# Fitting an antibody Fv to a helical face of a TetR family protein

This site mixes two kinds of chemistry. Its helices present leucines and alanines that gain from being covered, alongside arginines and glutamates that are costly to strip of water. A binder has to bury the first kind while accommodating the second.

The target is a TetR family transcriptional regulator C-terminal domain-containing protein from Streptosporangiales, and the binder is an antibody Fv. Every structure and binding outcome here is computed, and none comes from a measurement.

Target sequence: MPVAEVAELAARLVHAELREDRRRTLARYELALEATRRPELRALYDARGRHFRRTAVALLAAAGSNDPERHGDRLVAFAEGLMFYALAGAGAEPGLDDLRTAVRDFLNGVLR

Starting Fv: VH: EVKLDETGGGLVQPGRPMKLSCVASGFFFIFFTHNWVRQSPEKGLEWVAQIKAKAYNYETYYSDSVKGRFTISRDDSKSSVYLQMNNLRAEDMGIYYCTSYLGFFNYWGQGTLVTVSA VL: DVVMTQTPLSLPVSLGDQASISCRSSQSLLDLFFNDRLHWYLQKPGQSPKLLIYKASNRSSGVPDRFSGSGSGTDFTLKISRVEAEDLGVYFCSQDVQLPITFGGGTKLEIK

Computed backbone of the complex, before any changes:
Amino acid sequence: MPVAEVAELAARLVHAELREDRRRTLARYELALEATRRPELRALYDARGRHFRRTAVALLAAAGSNDPERHGDRLVAFAEGLMFYALAGAGAEPGLDDLRTAVRDFLNGVLR
Amino acid sequence: EVKLDETGGGLVQPGRPMKLSCVASGFFFIFFTHNWVRQSPEKGLEWVAQIKAKAYNYETYYSDSVKGRFTISRDDSKSSVYLQMNNLRAEDMGIYYCTSYLGFFNYWGQGTLVTVSA
Amino acid sequence: DVVMTQTPLSLPVSLGDQASISCRSSQSLLDLFFNDRLHWYLQKPGQSPKLLIYKASNRSSGVPDRFSGSGSGTDFTLKISRVEAEDLGVYFCSQDVQLPITFGGGTKLEIK
């Protein structure tokens, strides 16, 4: 599957997360922080992480990654960083074209 | 442009089989979960079956009303979903929609009519 | 199974009126990601259902802002601020928090 098509799908999924109810996304970040302090929340947080990871691994495998597990984890970390920076950090909210470029740059970097 | 195109409906006698097909285009079919949903005047909209993507081992699920009689399958190389319906009953009559989802992406076909009549 | 109850079954309106449709579920629709997995569809005569609102409050692409969704847990409302002729048809709520996916019985929005 061409890298550009994989980047398009990933960018659209991230862009949709940025357009959804900000309160729910911020609550997700609060859960993440609470899970570091409250073991009873750890399993809930880990289940969510496994869900995102499965999609990311599948995207990297389709793009021809030689290590889809590792590169998928990195894609999740990259996407979470973009979202956190836009919603809770100092960054401006990226448009869809910005996200296309960012994900394509990421993919080109890991698929060398 | 996204398209789901159902075919294979028509008139069938009770107890006979029928196979529905759904051909997809315009989206990344292989990452999506696919369903069949049917609609009748008596029961409204009713979920029938689901098939997961490869990342979820192509797991399949069925409503209790069709379990053991219907089989959902997919062919990722043809961007197609199928519903094999065996031992059709009057209560299976309705319009069958192919639906696909991933996150907020949600697509429905136009439907194919299944009529079960003696 | 999660039972979805819509009221009213029929909603006669004049063009320009506000319309409000209720959907109640037999159990919470909140998923592991803090999303209310409640979706609204419009089915116009002779057409398949089309997604209007996903995850209780998010408008699907191309849906006018006169449509709004609200609610959480088990009680949800779809509002149309100024009904237009193109809004007529049958509205369905749906949950996909668990299988089987279930739908409300529909609300027919029609002219008085």

Numbering runs sequentially along each chain and follows no antibody convention. In the starting model, heavy-chain F28, F31, L102, F104 and F105 cover a largely nonpolar patch that includes target L9, L13, A16 and L59, while heavy-chain Y56 hydrogen-bonds to target H51. Light-chain L32, F33 and F34 rest on target L44, R48 and L31, respectively. Salt bridges join light-chain D36 to target R24 and light-chain K55 to target E20.

Each step is compared with the parent sequence, meaning the best design so far.

## Step 1: light-chain F33->Y + N35->Y

With F33->Y + N35->Y in CDR-L1, predicted binding is much weaker. In the parent sequence, light-chain F33 lies against target R48, and light-chain N35 only grazes target E20 and R24. The variant cannot be placed reliably, so its contacts are unknown. A buried hydroxyl at 33 or crowding at 35 could be responsible, but the two cannot be separated. Neither substitution is kept.

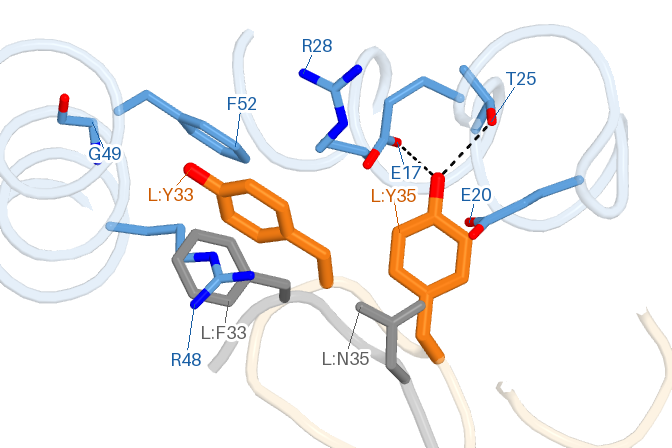
Light-chain F33->Y + N35->Y, with old side chains in gray, new ones in orange, and target residues including E20, R28, R48 and F52 in blue. Here and below, any dashes link polar atoms that lie close in one sampled model; a bond that most other predictions lack is treated as absent in the text.

## Step 2: heavy-chain F28->V

F28->V in CDR-H1 leaves predicted affinity about the same. The phenylalanine reaches target M1, E5 and L9, whereas valine reaches only M1, which heavy-chain I30 now also touches. The ring appears dispensable, but the parent sequence stands.

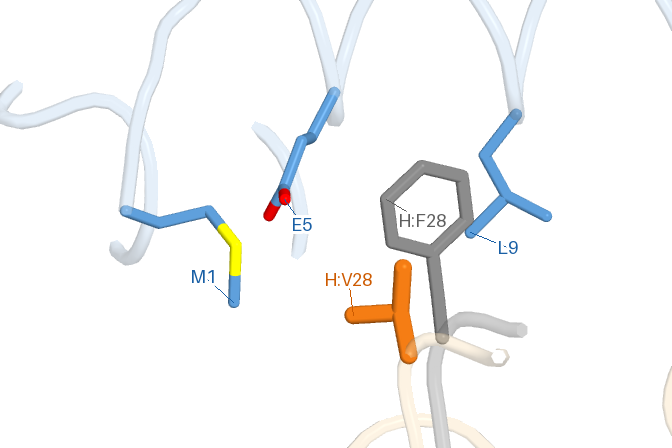
Heavy-chain F28->V beside target M1, E5 and L9.

## Step 3: light-chain F33->W

F33->W in CDR-L1 is computed to be neutral. The indole leans on target R48 as the phenyl ring does, and light-chain F34 picks up target R24. There seems to be room for a larger ring but no reward for it, so tryptophan is not retained.

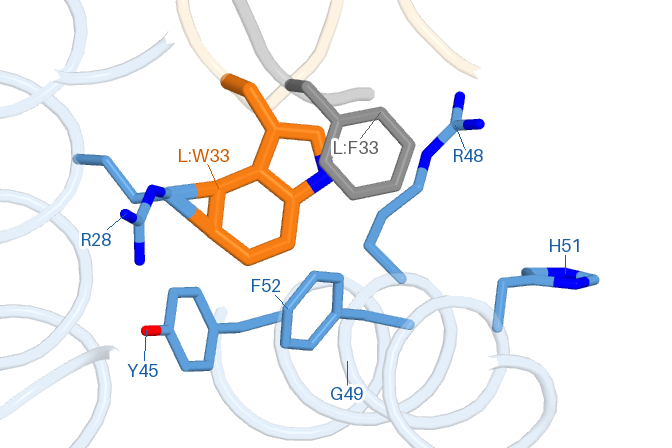
Light-chain F33->W among target R28, Y45, R48 and F52.

## Step 4: light-chain L32->P

L32->P in CDR-L1 is level with the parent sequence by the score. Leucine covers target L44, while proline gives that up and merely brushes target L31. The L44 contact probably contributes little, unless a stiffer loop offsets its loss. Leucine stays.

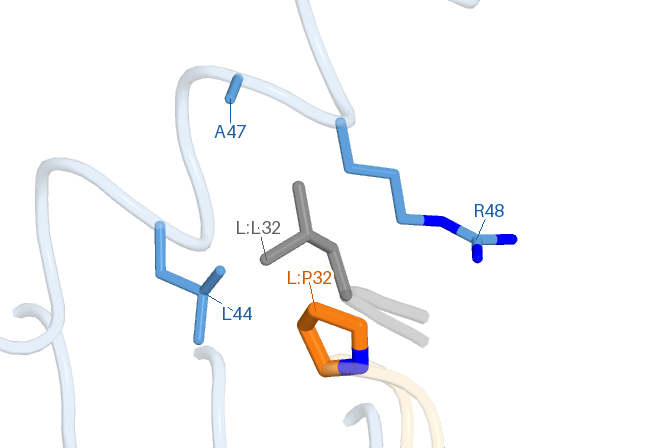
Light-chain L32->P near target L44, A47 and R48.

## Step 5: light-chain F33->I

After F33->I in CDR-L1, predicted binding is essentially unchanged. Isoleucine also sits against target R48, which suggests that nonpolar bulk serves here with or without a ring. The substitution is not carried forward.

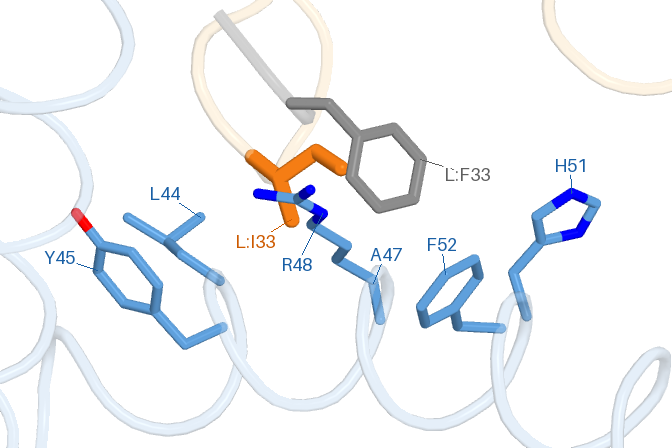
Light-chain F33->I with target L44, Y45, R48 and F52.

## Step 6: light-chain F33->I + F34->H

The CDR-L1 pair F33->I + F34->H is computed to be unfavorable. The original rings meet target R48 and L31, respectively, and the variant yields no trustworthy binding geometry. Since F33->I alone is tolerated, suspicion falls on the histidine, by itself or in combination. A polar imidazole is plausibly a poor partner for a leucine, and the pair is dropped.

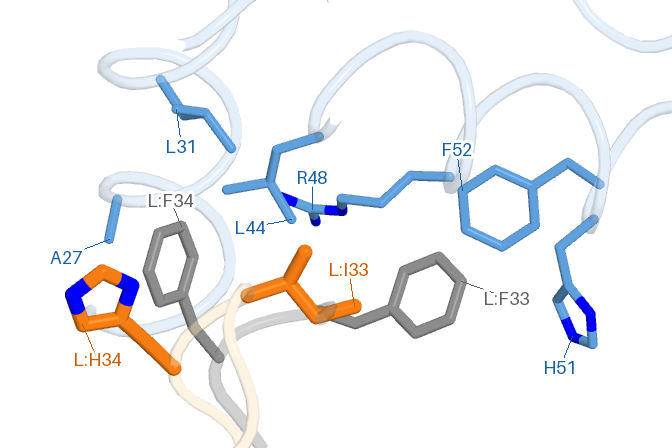
Light-chain F33->I + F34->H laid onto the parent pose, with target A27, L31, L44 and R48.

## Step 7: light-chain L32->I + D36->N

Predicted affinity holds steady with L32->I + D36->N in CDR-L1. Isoleucine preserves the contact with target L44, but the neutral asparagine loses the salt bridge and scarcely reaches target R24. Light-chain K55 also loses its backbone hydrogen bond to that arginine, and heavy-chain F105 leaves target L9. The ion pair may do little more than repay its own desolvation. The parent sequence remains.

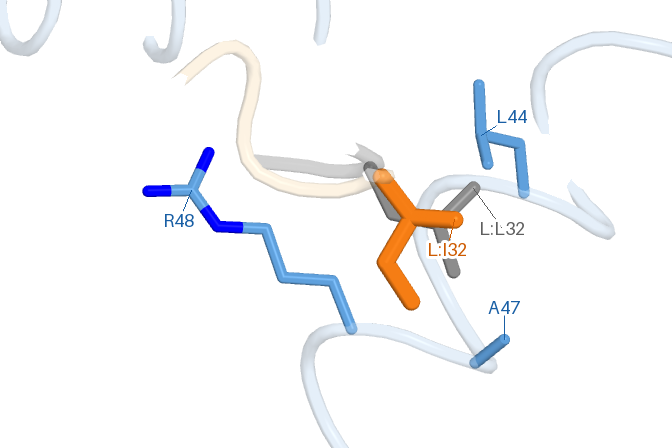
Light-chain L32->I next to target L44, A47 and R48.

## Step 8: heavy-chain F28->L

With F28->L in CDR-H1, predicted affinity rises. Leucine touches target M1, E5 and L9 just as phenylalanine does, so the contacts do not explain the gain. It may fit more easily than a flat ring while keeping the reach that valine lacks. This variant becomes the parent sequence.

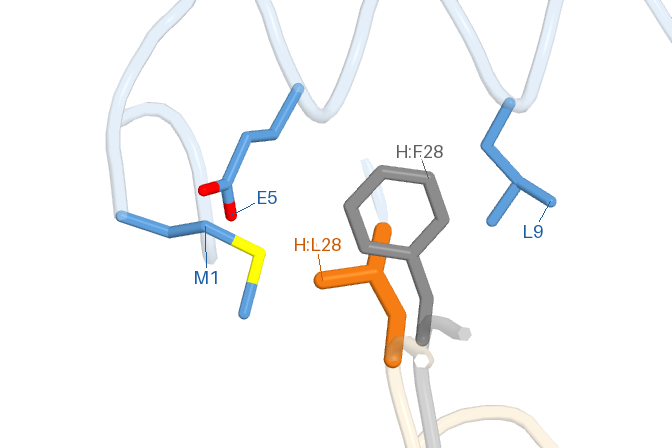
Heavy-chain F28->L beside target M1, E5 and L9.

## Step 9: heavy-chain I30->Q

I30->Q in CDR-H1 makes no appreciable difference to predicted binding. Both side chains rest on target M1, glutamine perhaps through its methylenes with the amide left in water. Isoleucine stays in place.

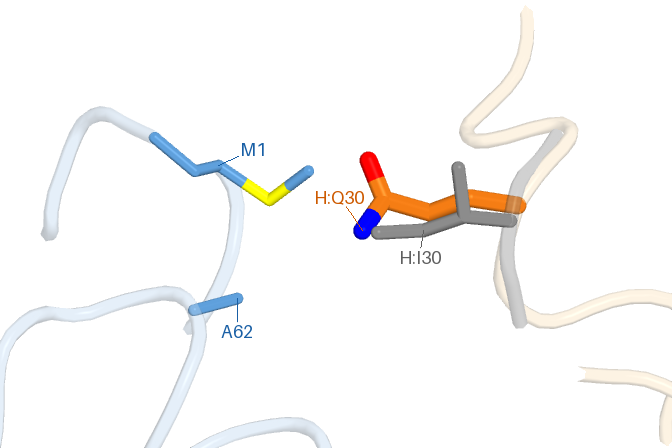
Heavy-chain I30->Q with target M1 and A62.

## Step 10: heavy-chain F31->D

With F31->D in CDR-H1, predicted affinity falls sharply. Phenylalanine sits among target M1, L9, A58, L59 and A62, and the aspartate variant gives no dependable model of the complex. The likely reason is that this nonpolar patch offers a carboxylate nothing to replace its water. The substitution is discarded.

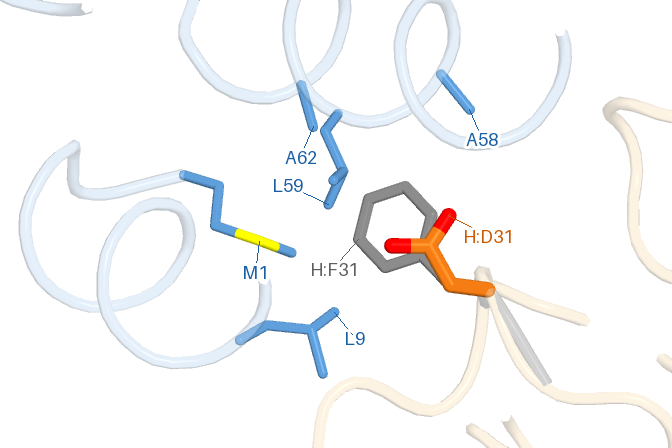
Heavy-chain F31->D laid onto the parent pose, with target M1, L9, A58, L59 and A62.

## Step 11: light-chain D36->Q

D36->Q in CDR-L1 is computed to be neutral. The salt bridge to target R24 disappears, glutamine finds no lasting partner, and heavy-chain Y56 loses its hydrogen bond to the backbone of target H51. As with asparagine, the charge seems optional, though aspartate is retained.

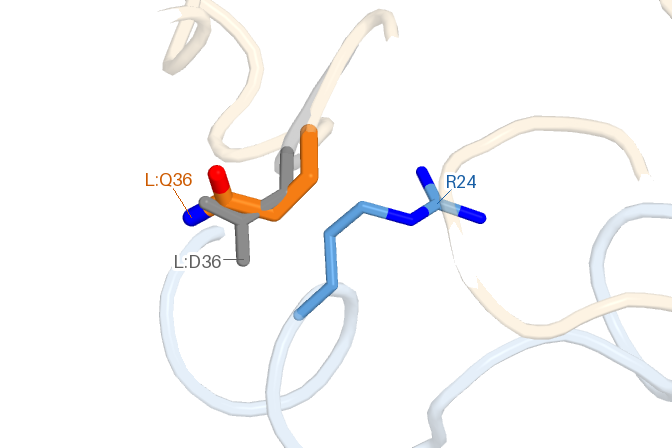
Light-chain D36->Q and target R24.

## Step 12: heavy-chain F31->V

The modelled interface improves with F31->V in CDR-H1. Valine keeps target A58 and L59 while releasing M1, L9 and A62. Heavy-chain I30 takes over target A62, and light-chain F34 gains target R24. Meanwhile heavy-chain L28 leaves target M1, heavy-chain L102 leaves target L9, and the hydrogen bond from heavy-chain Y56 to the target H51 backbone is lost.

Taken with the aspartate result, this suggests that shrinking position 31 helps provided it stays nonpolar, perhaps by letting the loop settle differently against the helix. Valine enters the parent sequence.

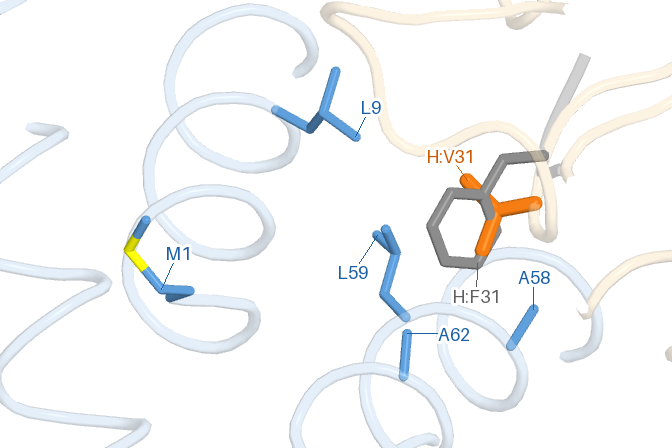
Heavy-chain F31->V among target M1, L9, A58, L59 and A62.

## Step 13: heavy-chain G103->S + F104->P

G103->S + F104->P in CDR-H3 is superior by the score. Serine, like glycine, only skims target L13. Proline holds target A16 but gives up the ring's contacts with R12 and L13. Elsewhere, heavy-chain L102 regains target L9 and light-chain N35 settles against target R24. Both substitutions restrict backbone freedom and might preorganize the loop, but neither can be credited alone. They go forward together.

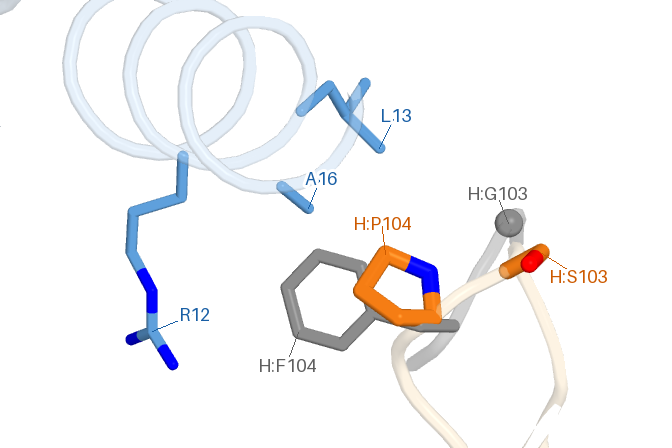
Heavy-chain G103->S + F104->P beside target R12, L13 and A16.

## Step 14: heavy-chain I30->Q

In this new background, I30->Q in CDR-H1 again leaves predicted affinity about where it is. Isoleucine now lies on target A62, which glutamine hardly reaches, and the variant also loses the contact between light-chain N35 and target R24. Neither contact appears to matter much, and the parent sequence is unchanged.

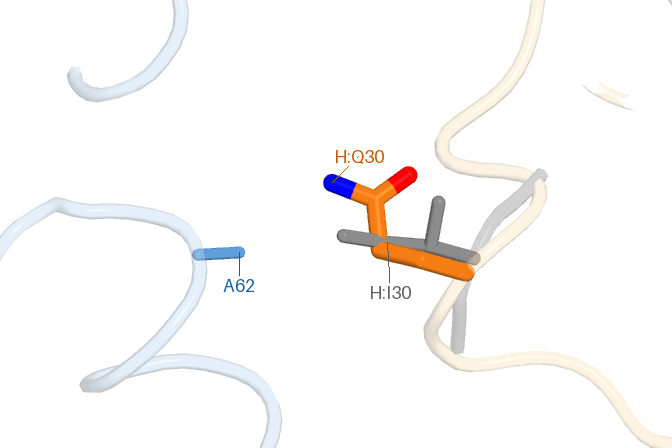
Heavy-chain I30->Q near target A62.

## Step 15: heavy-chain I30->Q + P104->I

With I30->Q + P104->I, in CDR-H1 and CDR-H3, predicted binding is stronger. Glutamine again loosens the contact with target A62, and isoleucine replaces proline on target A16. Heavy-chain L28 trades target L9 for E5, and light-chain L32 gains target L31 and R48. Heavy-chain Y56 loses a hydrogen bond to target H51, and heavy-chain L102 leaves target L13.

Because I30->Q alone is neutral in the same parent sequence, the gain probably comes from P104->I, although the two may cooperate. A branched side chain may cover the alanine better, and proline's rigidity is apparently not required. Both substitutions are kept.

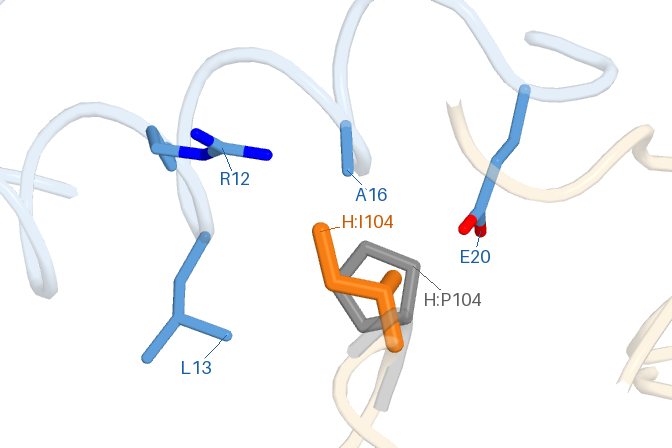
Heavy-chain P104->I with target R12, L13, A16 and E20.

## The resulting design

The best design overall carries heavy-chain F28->L + I30->Q + F31->V + G103->S + F104->I, with the light chain unaltered. Its predicted binding is much stronger than that of the starting Fv, and its interface is modelled with confidence.

Final Fv: VH: EVKLDETGGGLVQPGRPMKLSCVASGFLFQVFTHNWVRQSPEKGLEWVAQIKAKAYNYETYYSDSVKGRFTISRDDSKSSVYLQMNNLRAEDMGIYYCTSYLSIFNYWGQGTLVTVSA VL: DVVMTQTPLSLPVSLGDQASISCRSSQSLLDLFFNDRLHWYLQKPGQSPKLLIYKASNRSSGVPDRFSGSGSGTDFTLKISRVEAEDLGVYFCSQDVQLPITFGGGTKLEIK

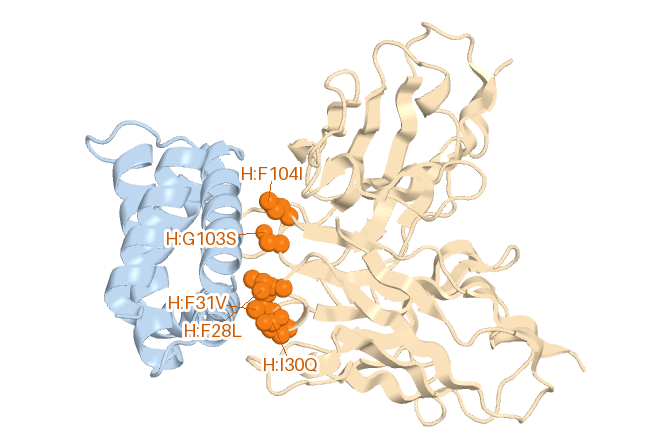
The whole final complex, with the target in pale blue, the binder in pale orange and side chains that differ from the start as orange spheres.

## What this target wants from a binder

On the heavy chain, the predictions favor aliphatic side chains at several positions that start as phenylalanine: leucine at 28 against target E5 and V6, valine at 31 against target A58 and L59, and isoleucine at 104, accompanied by serine at 103, against target A16. Heavy-chain position 30 accepts isoleucine or glutamine. Heavy-chain L102 and F105 together cover target L9, R12 and L13, while heavy-chain A55 and Y56 meet the region of target H51 and R54, though no substitution tests these positions.

On the light chain, the predictions favor keeping positions 32 to 34 nonpolar, around target L31 and the neighboring arginines. Light-chain F33 ends up against target R28, L31, Y45, R48, G49 and F52, and light-chain F34 against target R24, A27, R28 and L31, with a backbone hydrogen bond to R24. Both salt bridges persist, but the one from light-chain D36 appears dispensable and the one from light-chain K55 is untested.

The models argue against aspartate at heavy-chain 31, tyrosines at light-chain 33 and 35 together, and probably histidine at light-chain 34. Overall, they favor nonpolar side chains sized to their patch, even where a larger ring would touch more of the target.